Interface changes in an antibody Fv designed against a Defective in cullin neddylation protein

The starting design is an antibody Fv that sits with its heavy chain (HC) and light chain (LC) on a largely helical surface of the Defective in cullin neddylation protein from Neocallimastigaceae. All structures and binding effects described here come from computed models of the complex, not from measurement. Residues are numbered sequentially along each chain, not by an antibody scheme.

Target sequence: MDFFRSMKNKIPSLREELNDSEIFKKIYRFAFLFGRQETQRSLELDIAIGLWQLLLPNKFKHLELWCDYLQNEYKRAISRDTWNLLLEFVNTVDEKMTNYDADGAWPVLIDNFVEYAKPIINNEN

Starting design: VH: EVQLQQSGPELVKPGASVKMSCKASGYNFTDYRMHWVKQKPGQGLEWIGYIYARPGTTKYNEKFKGKATLTSDKSSSTAYMELSSLASEDSAVYYCARLGRSPSLDYWGQGTLVTVSA VL: NIMMTQSPSSLAVSAGEKVTMSCKSSQSGPLGLIILLFVAWYQQKPGQSPKLLIYWASTRASGVPDRFTGSGSGTDFTLTISSVQAEDLAVYYCHQSLLSSTFGGGTKLEIK

Here is the predicted structure of the unmutated complex.
Amino acid sequence: MDFFRSMKNKIPSLREELNDSEIFKKIYRFAFLFGRQETQRSLELDIAIGLWQLLLPNKFKHLELWCDYLQNEYKRAISRDTWNLLLEFVNTVDEKMTNYDADGAWPVLIDNFVEYAKPIINNEN
Amino acid sequence: EVQLQQSGPELVKPGASVKMSCKASGYNFTDYRMHWVKQKPGQGLEWIGYIYARPGTTKYNEKFKGKATLTSDKSSSTAYMELSSLASEDSAVYYCARLGRSPSLDYWGQGTLVTVSA
Amino acid sequence: NIMMTQSPSSLAVSAGEKVTMSCKSSQSGPLGLIILLFVAWYQQKPGQSPKLLIYWASTRASGVPDRFTGSGSGTDFTLTISSVQAEDLAVYYCHQSLLSSTFGGGTKLEIK
């Protein structure tokens, strides 16, 4: 309760600090630990989606498509590596995903999302 | 400014179908999910489902599977809902509403009244 | 399968009085806390479409008067009107849309 209320009350100053990628990265990575059950290494999908919708509005153009894909196609818990590398994806891959390297060190889930998403976003009006 | 304009009232017979529309303007229609909500006279709001036009995906409240069908036309920025096998319990006002990024239903249509009578 | 339960179903107060209505989520644990942050409230005046009043549990939508306050408390979400006015006659709905969409049953406010 107090953690989420404290985050909301700090959003104006955090928005300036959220332009600092290193500060935001620390906050983002901490959220995985908060949401994860103590006995599990992965983050339940519904919790991951909720945290992404809290943290990535206005940072990830395709946030809603990502969440839609996970709910309909993937339907499984989120690994720490996938959680961390999604932020890297958001920060380094352009909005049309033209610079995405399928042979790079991306999790299979992100590879599959890009394959799913590219025809949808690049063929839109 | 964002506007959602719904089609006019419908008077239909039991057993028939009806298809209503929700035309969106003032924003990129494919970027937001469109929700549909039922309200019987004097009663509360009941979620039917949504359509997400960009990928073409839908999600339904289990209660409305087989009753409601959600479609959209990207070129006209219009969402549609078809109700089948109409019965008296389907008489209601039906709203479309956009799911904003907060997320919340930030813009609502004016509603479409459906009256099912013999 | 997140259910939202509102209370009371109706209430009547005199103008100028303070009212509080509540909404409870069926979800507990970390997901329950996240749902608390995304709760929205809608006002539906007679004969009108619902209108977004509060989002993110406590943030007022544009043009909403300061007398409307949303807050979370444990698993309960509350909407408070600090000094009720005649134009506040409406039904108030809580709502979550994190995974799917769920409305509470509504609280009808009458001014007496």
């Amino acid at each position: 309760m107090d953690f989420f209320r404290s985050m909301k009350n700090k959003i104006p100053s955090l928005r300036e600090e959220l332009n600092d990628s290193e500060i935001f990265k620390k906050i983002y990575r901490f959220a995985f630990l908060f949401g994860r059950q103590e006995t599990q290494r992965s983050l339940e999908l519904d919790i991951a989606i909720g945290l992404w919708q809290l943290l990535l509005p206005n940072k990830f153009k395709h946030l809603e498509l990502w969440c839609d894909y996970l709910q309909n196609e993937y339907k499984r818990a989120i690994s720490r590596d996938t959680w961390n590398l999604l932020l890297e994806f958001v920060n380094t891959v352009d909005e049309k995903m033209t610079n995405y390297d399928a042979d790079g060190a991306w999790p299979v889930l992100i590879d599959n999302f890009v394959e799913y998403a590219k025809p949808i976003i690049n063929n839109e009006n | 400014e964002v506007q959602l304009q719904q089609s006019g009232p419908e008077l239909v017979k039991p057993g028939a179908s009806v298809k209503m529309s929700c035309k969106a303007s003032g924003y990129n229609f494919t970027d937001y999910r469109m929700h549909w909500v039922k309200q019987k006279p004097g009663q509360g709001l009941e979620w039917i489902g949504y359509i997400y036009a960009r990928p073409g995906t839908t999600k339904y409240n289990e209660k409305f599977k087989g009753k409601a069908t959600l479609t959209s036309d990207k070129s006209s920025s219009t969402a549609y809902m078809e109700l089948s096998s109409l019965a008296s319990e389907d008489s209601a006002v039906y709203y479309c509403a956009r799911l904003g990024r907060s997320p919340s239903l930030d813009y609502w249509g004016q509603g479409t009244l459906v009256t099912v009578s013999a | 399968n997140i259910m939202m339960t509102q209370s009371p179903s109706s209430l009547a107060v005199s103008a100028g009085e303070k009212v509080t209505m509540s909404c409870k989520s069926s979800q507990s644990g970390p997901l329950g806390l996240i749902i608390l942050l995304f709760v929205a409230w809608y006002q539906q005046k007679p004969g009108q479409s619902p209108k977004l009043l509060i989002y993110w549990a406590s943030t007022r939508a544009s043009g909403v008067p300061d007398r409307f306050t949303g807050s979370g408390s444990g698993t309960d979400f509350t909407l408070t009107i600090s000094s009720v006015q005649a134009e506040d006659l409406a039904v108030y709905y809580c709502h979550q849309s994190l995974l799917s969409s769920t409305f509470g049953g509504g609280t009808k406010l009458e001014i007496k």

The HC binds through CDR-H2. HC Y52 lies against target E64, L65 and D68 and hydrogen-bonds to the L65 backbone, HC P55 rests on L65, HC T57 hydrogen-bonds to D68, and HC R54 forms a salt bridge with E124. The LC contacts are mostly nonpolar, with CDR-L1 covering target F4 and the helix from D46 to L54, LC W56 meeting target I11, and LC L99 meeting target D46 and I49. Each design below is built on, and compared with, the best one so far, called the template.

The first design combines LC L31F/L98G. In the template, L31 of CDR-L1 rests on target D46, while L98 of CDR-L3 only grazes target G50 and Q53. For the binder carrying these changes, association is predicted to be strongly disfavored, and the template stands. No reliable pose emerges, so the new contacts are unknown. Added bulk at 31 and lost support at 98 are both possible causes.

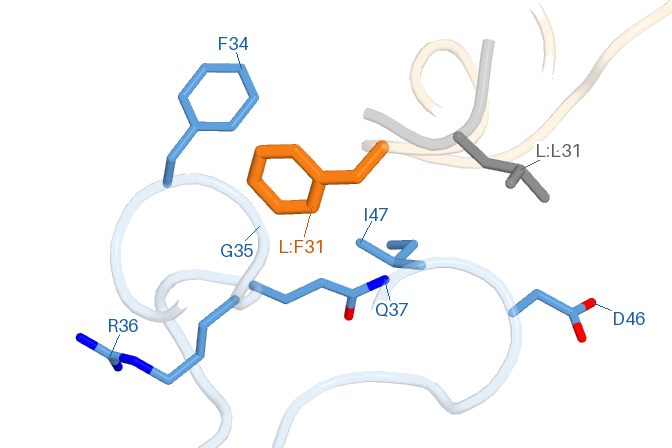
LC L31F overlaid on the template's pose, with the old side chain in gray, the new one in orange and target residues, including D46 and I47, in blue. Only one of the repeated predictions is pictured each time, with dashes for its possible hydrogen bonds; the text goes by what most predictions agree on, which may be fewer bonds.

LC T59I changes a CDR-L2 residue that has no persistent contact with the target. Once it is introduced, the modelled interaction weakens, and the change is dropped. The isoleucine makes no lasting contact either, although LC L37 now touches target K8. The contacts do not explain the loss.

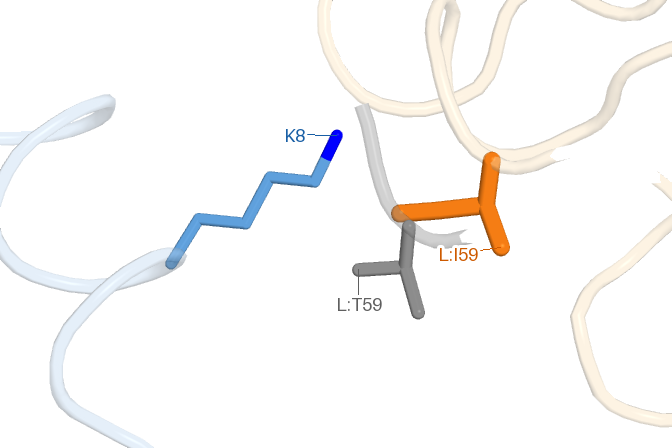
LC T59I, shown with target K8.

LC L31V shortens the leucine that lies against target D46. This variant is predicted to be a much weaker binder than the template and is set aside. Its placement on the target is uncertain. Valine has less reach and branches close to the backbone, so it may fail to cover the same surface while offering the acidic D46 no polar partner.

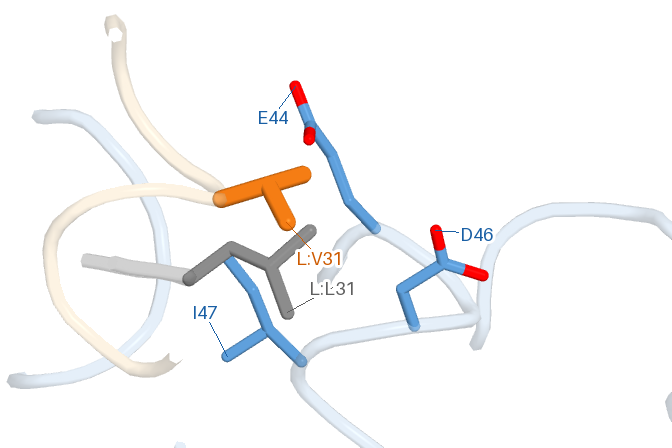
LC L31V beside target E44, D46 and I47.

The next design pairs HC R101H with LC L31M. R101, in CDR-H3, brushes target E64, and L31 again starts on target D46. With this pair, the binder is expected to hold the target far less firmly, so neither change is kept. The model gives no dependable pose. Histidine largely gives up a positive charge and methionine supplies none, which may matter near acidic residues, but the two effects cannot be separated.

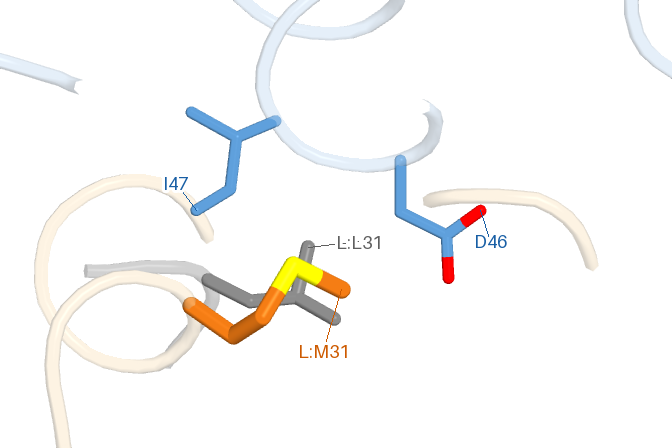
LC L31M next to target D46 and I47.

HC T57R replaces the CDR-H2 threonine that sits against target D68 and hydrogen-bonds to it. The binder is now predicted to engage the target much less readily, and the threonine stays. No well-defined complex is obtained. Arginine could in principle pair with D68, but it is probably too long for a site where a short hydroxyl side chain already reaches the carboxylate.

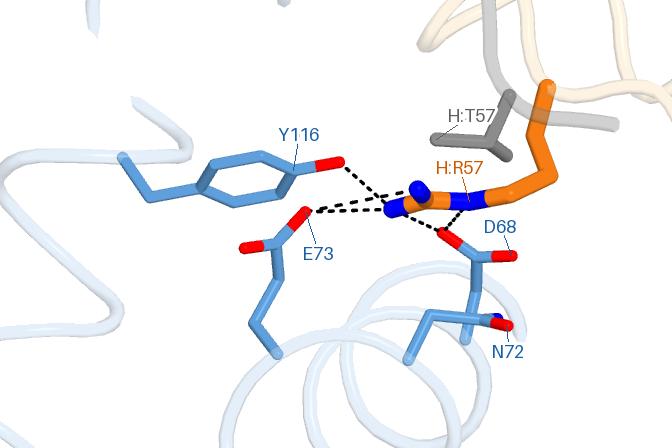
HC T57R among target D68, N72, E73 and Y116.

LC T59W puts a large aromatic ring in place of the CDR-L2 threonine, which makes no regular target contact. The computed association is heavily disfavored relative to the template, which is retained. There is no trustworthy pose to inspect. Since both isoleucine and tryptophan do worse here, a small polar residue may help the loop keep its shape or remain solvated.

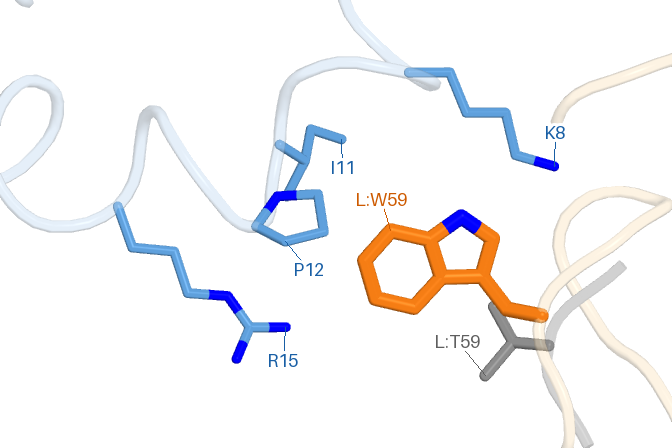
LC T59W, shown with target K8, I11, P12 and R15.

HC T57D exchanges the hydroxyl that bonds to target D68 for a carboxylate. Once it is introduced, the predicted interaction weakens sharply, and the change is discarded. The binder finds no convincing position. Repulsion from D68 is a likely contributor, but the opposite charge fares badly too, which suggests that the site depends on threonine's small size and particular hydrogen bond.

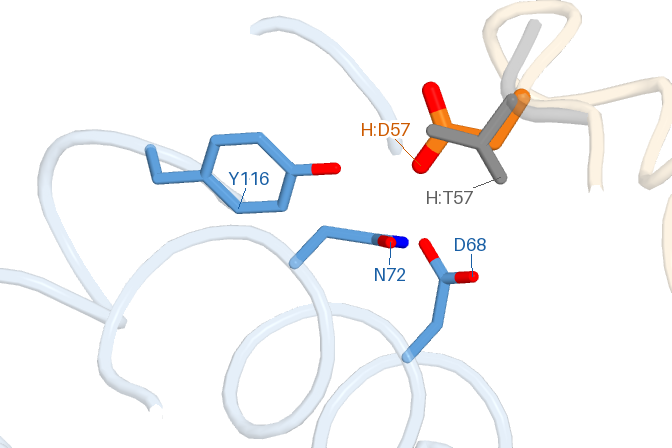
HC T57D overlaid on the template's pose, near target D68, N72 and Y116.

LC L33F enlarges the CDR-L1 leucine that rests on target F4. This variant is predicted to be a stronger binder and becomes the template. The phenylalanine keeps F4 and also reaches target M1, so its ring plausibly covers more of the nonpolar N-terminal patch. Hydrogen bonds also appear from HC R33 to the target E64 backbone, and from the backbones of HC R101 and S102 to target R15. Some of the gain may therefore come from the whole Fv settling differently.

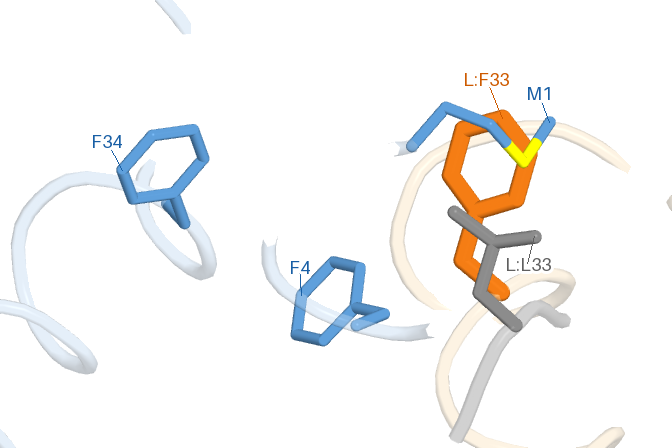
LC L33F with target M1, F4 and F34.

The following design combines HC R101K with LC L31K. In the template, the backbone of R101 bonds to target R15, and L31 lies on target D46 and I47. With the two lysines, the binder is expected to hold the target more firmly, and both are carried forward. HC K101 preserves the backbone bond, while LC K31 stays on I47 and forms a salt bridge with target E44 in the adjoining loop. HC R33 and Y50 gain hydrogen bonds to target Q71, and LC L37 takes up target F4 as LC F33 leaves it. LC I34 loses target L51, and LC F38 loses target Q53. Lysine seems suited to position 31 because its hydrocarbon stem can cover I47 while its charge meets an acidic patch, something phenylalanine, valine and methionine cannot do. Neither lysine is tested alone, however, so the gain belongs to the pair.

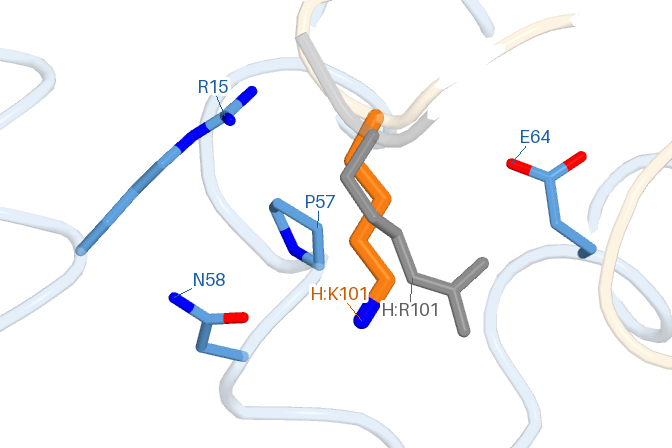
HC R101K near target R15, P57, N58 and E64.

LC L98Y replaces a CDR-L3 leucine that now leans on target I47. The binder is predicted to engage the target far less readily, and the leucine is kept. The tyrosine lies on target D46 instead, and the hydrogen bonds from HC Y50 to target Q71 and from the HC K101 and S102 backbones to target R15 disappear. The larger ring may shift the Fv enough to disturb the other chain.

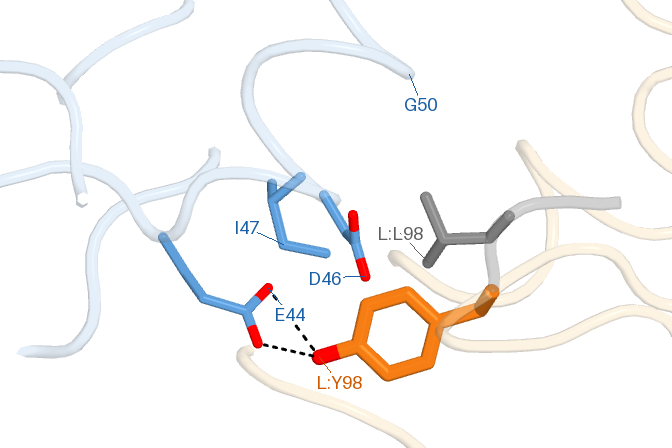
LC L98Y beside target E44, D46, I47 and G50.

LC L99Y makes the same substitution at the neighboring leucine, which sits against target D46. Association is computed to be strongly disfavored, leaving the template unchanged. The pose is too uncertain to assign contacts. A rigid aromatic ring may simply not fit between CDR-L3 and this helix.

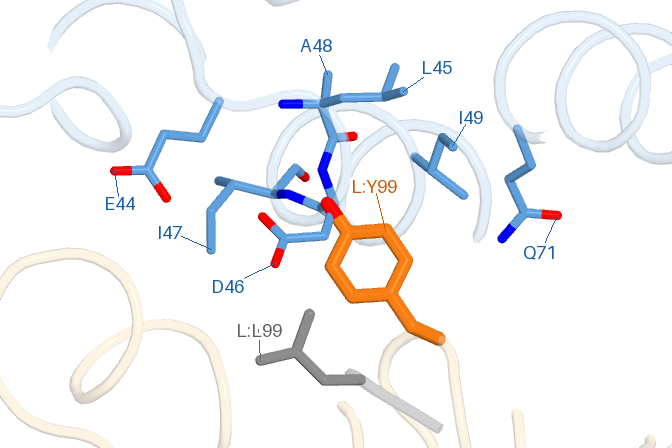
LC L99Y overlaid on the template's pose, with target residues E44 to I49 and Q71.

HC P103Q is next combined with LC S97G. P103, in CDR-H3, makes only glancing contact with target L54, and S97, in CDR-L3, has no sustained contact. Once these changes are introduced, the predicted interaction remains about the same, and they are not adopted. HC Q103 lies against target Q53 and hydrogen-bonds to Q53 and E64, while LC G97 stays clear of the target. LC K31 adds contact with target D46, and LC I34 with target G50 and L51. However, HC R33 and Y50 lose their bonds to target Q71, and HC K101 loses its bond to target R15. The gains and losses appear to cancel.

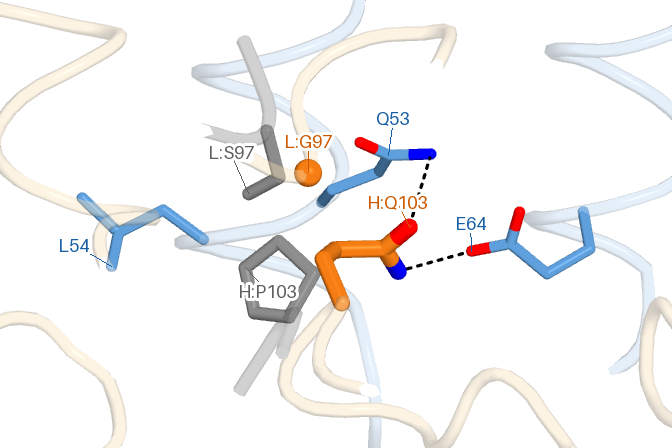
HC P103Q and LC S97G, shown with target Q53, L54 and E64.

LC L36M alters a CDR-L1 leucine that rests on target K8. This variant is predicted to bind more strongly and becomes the template. The methionine retains K8 and extends to target R5, about one helical turn away. Its flexible, unbranched side chain probably lies well along the hydrocarbon stems of these basic residues.

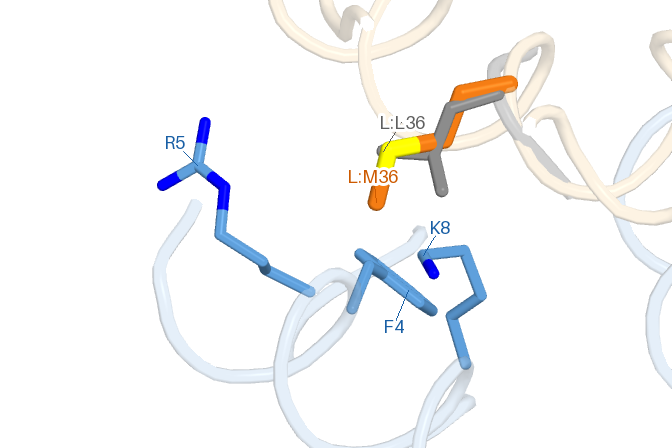
LC L36M against target F4, R5 and K8.

Another design joins HC D31Y to LC L98V. D31, in CDR-H1, just reaches target E64, and L98 now lightly touches target D46, I47 and G50. With this pair, the binder is expected to hold the target much less firmly, and both changes are rejected. HC Y31 rests on target E124 and hydrogen-bonds to it, while LC V98 only skims target Q71. LC P30 gains target I47, and LC F33 regains target F4. HC R33 moves its salt bridge from target E64 to D68, and the bonds from HC Y50 to target Q71 and from HC K101 to target R15 are lost. This rearrangement may outweigh the new contacts. Neither change can be blamed alone, although every design that replaces L98 fares much worse.

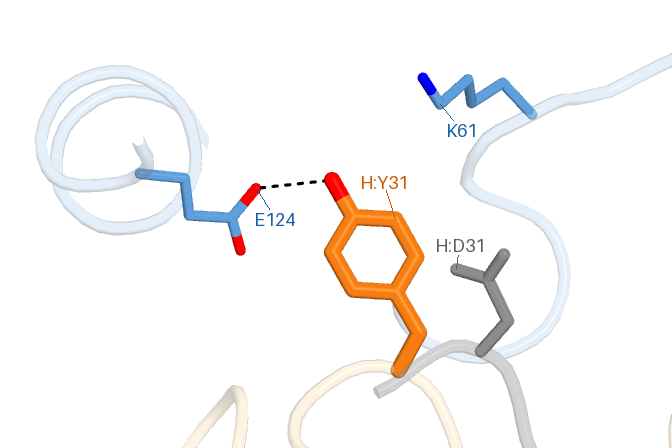
HC D31Y near target K61 and E124.

The best design overall carries HC R101K and LC L31K/L33F/L36M. It is predicted to bind far better than the starting design, and its interface is modelled with confidence.

Final design: VH: EVQLQQSGPELVKPGASVKMSCKASGYNFTDYRMHWVKQKPGQGLEWIGYIYARPGTTKYNEKFKGKATLTSDKSSSTAYMELSSLASEDSAVYYCARLGKSPSLDYWGQGTLVTVSA VL: NIMMTQSPSSLAVSAGEKVTMSCKSSQSGPKGFIIMLFVAWYQQKPGQSPKLLIYWASTRASGVPDRFTGSGSGTDFTLTISSVQAEDLAVYYCHQSLLSSTFGGGTKLEIK

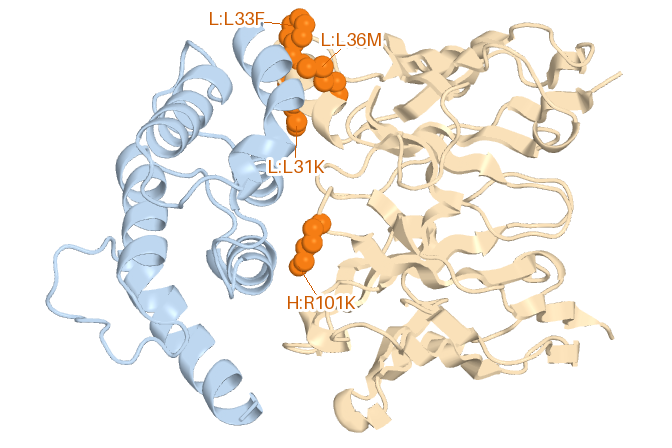
The whole final complex, with the target in pale blue, the binder in pale orange and the side chains that differ from the start as orange spheres.

Taken together, the predictions favor a nonpolar CDR-L1 surface bordered by well-placed polar groups. The target's N-terminal region suits an aromatic ring at LC 33, on M1, and a flexible methionine at LC 36, along R5 and K8. LC I34, L37, F38 and W56, none of them varied, cover target F4, I11, I47 and L54 between them. At LC 31, the favored design has a long, positive side chain that bridges to target E44 and D46 while lying on I47.

On the HC, the models favor a small hydroxyl side chain at 57 for target D68, next to Y52 on target L65 and R54 paired with target E124. The best design also links HC R33 to target E64, HC R33 and Y50 to target Q71, and the CDR-H3 backbone to target R15, and new contacts bring no predicted gain in the designs that break these links. The changes to avoid are a charged replacement of either sign at HC 57, a larger hydrophobic residue at LC 59, valine at LC 31, and tyrosine at LC 98 or 99, where leucine remains the preferred residue.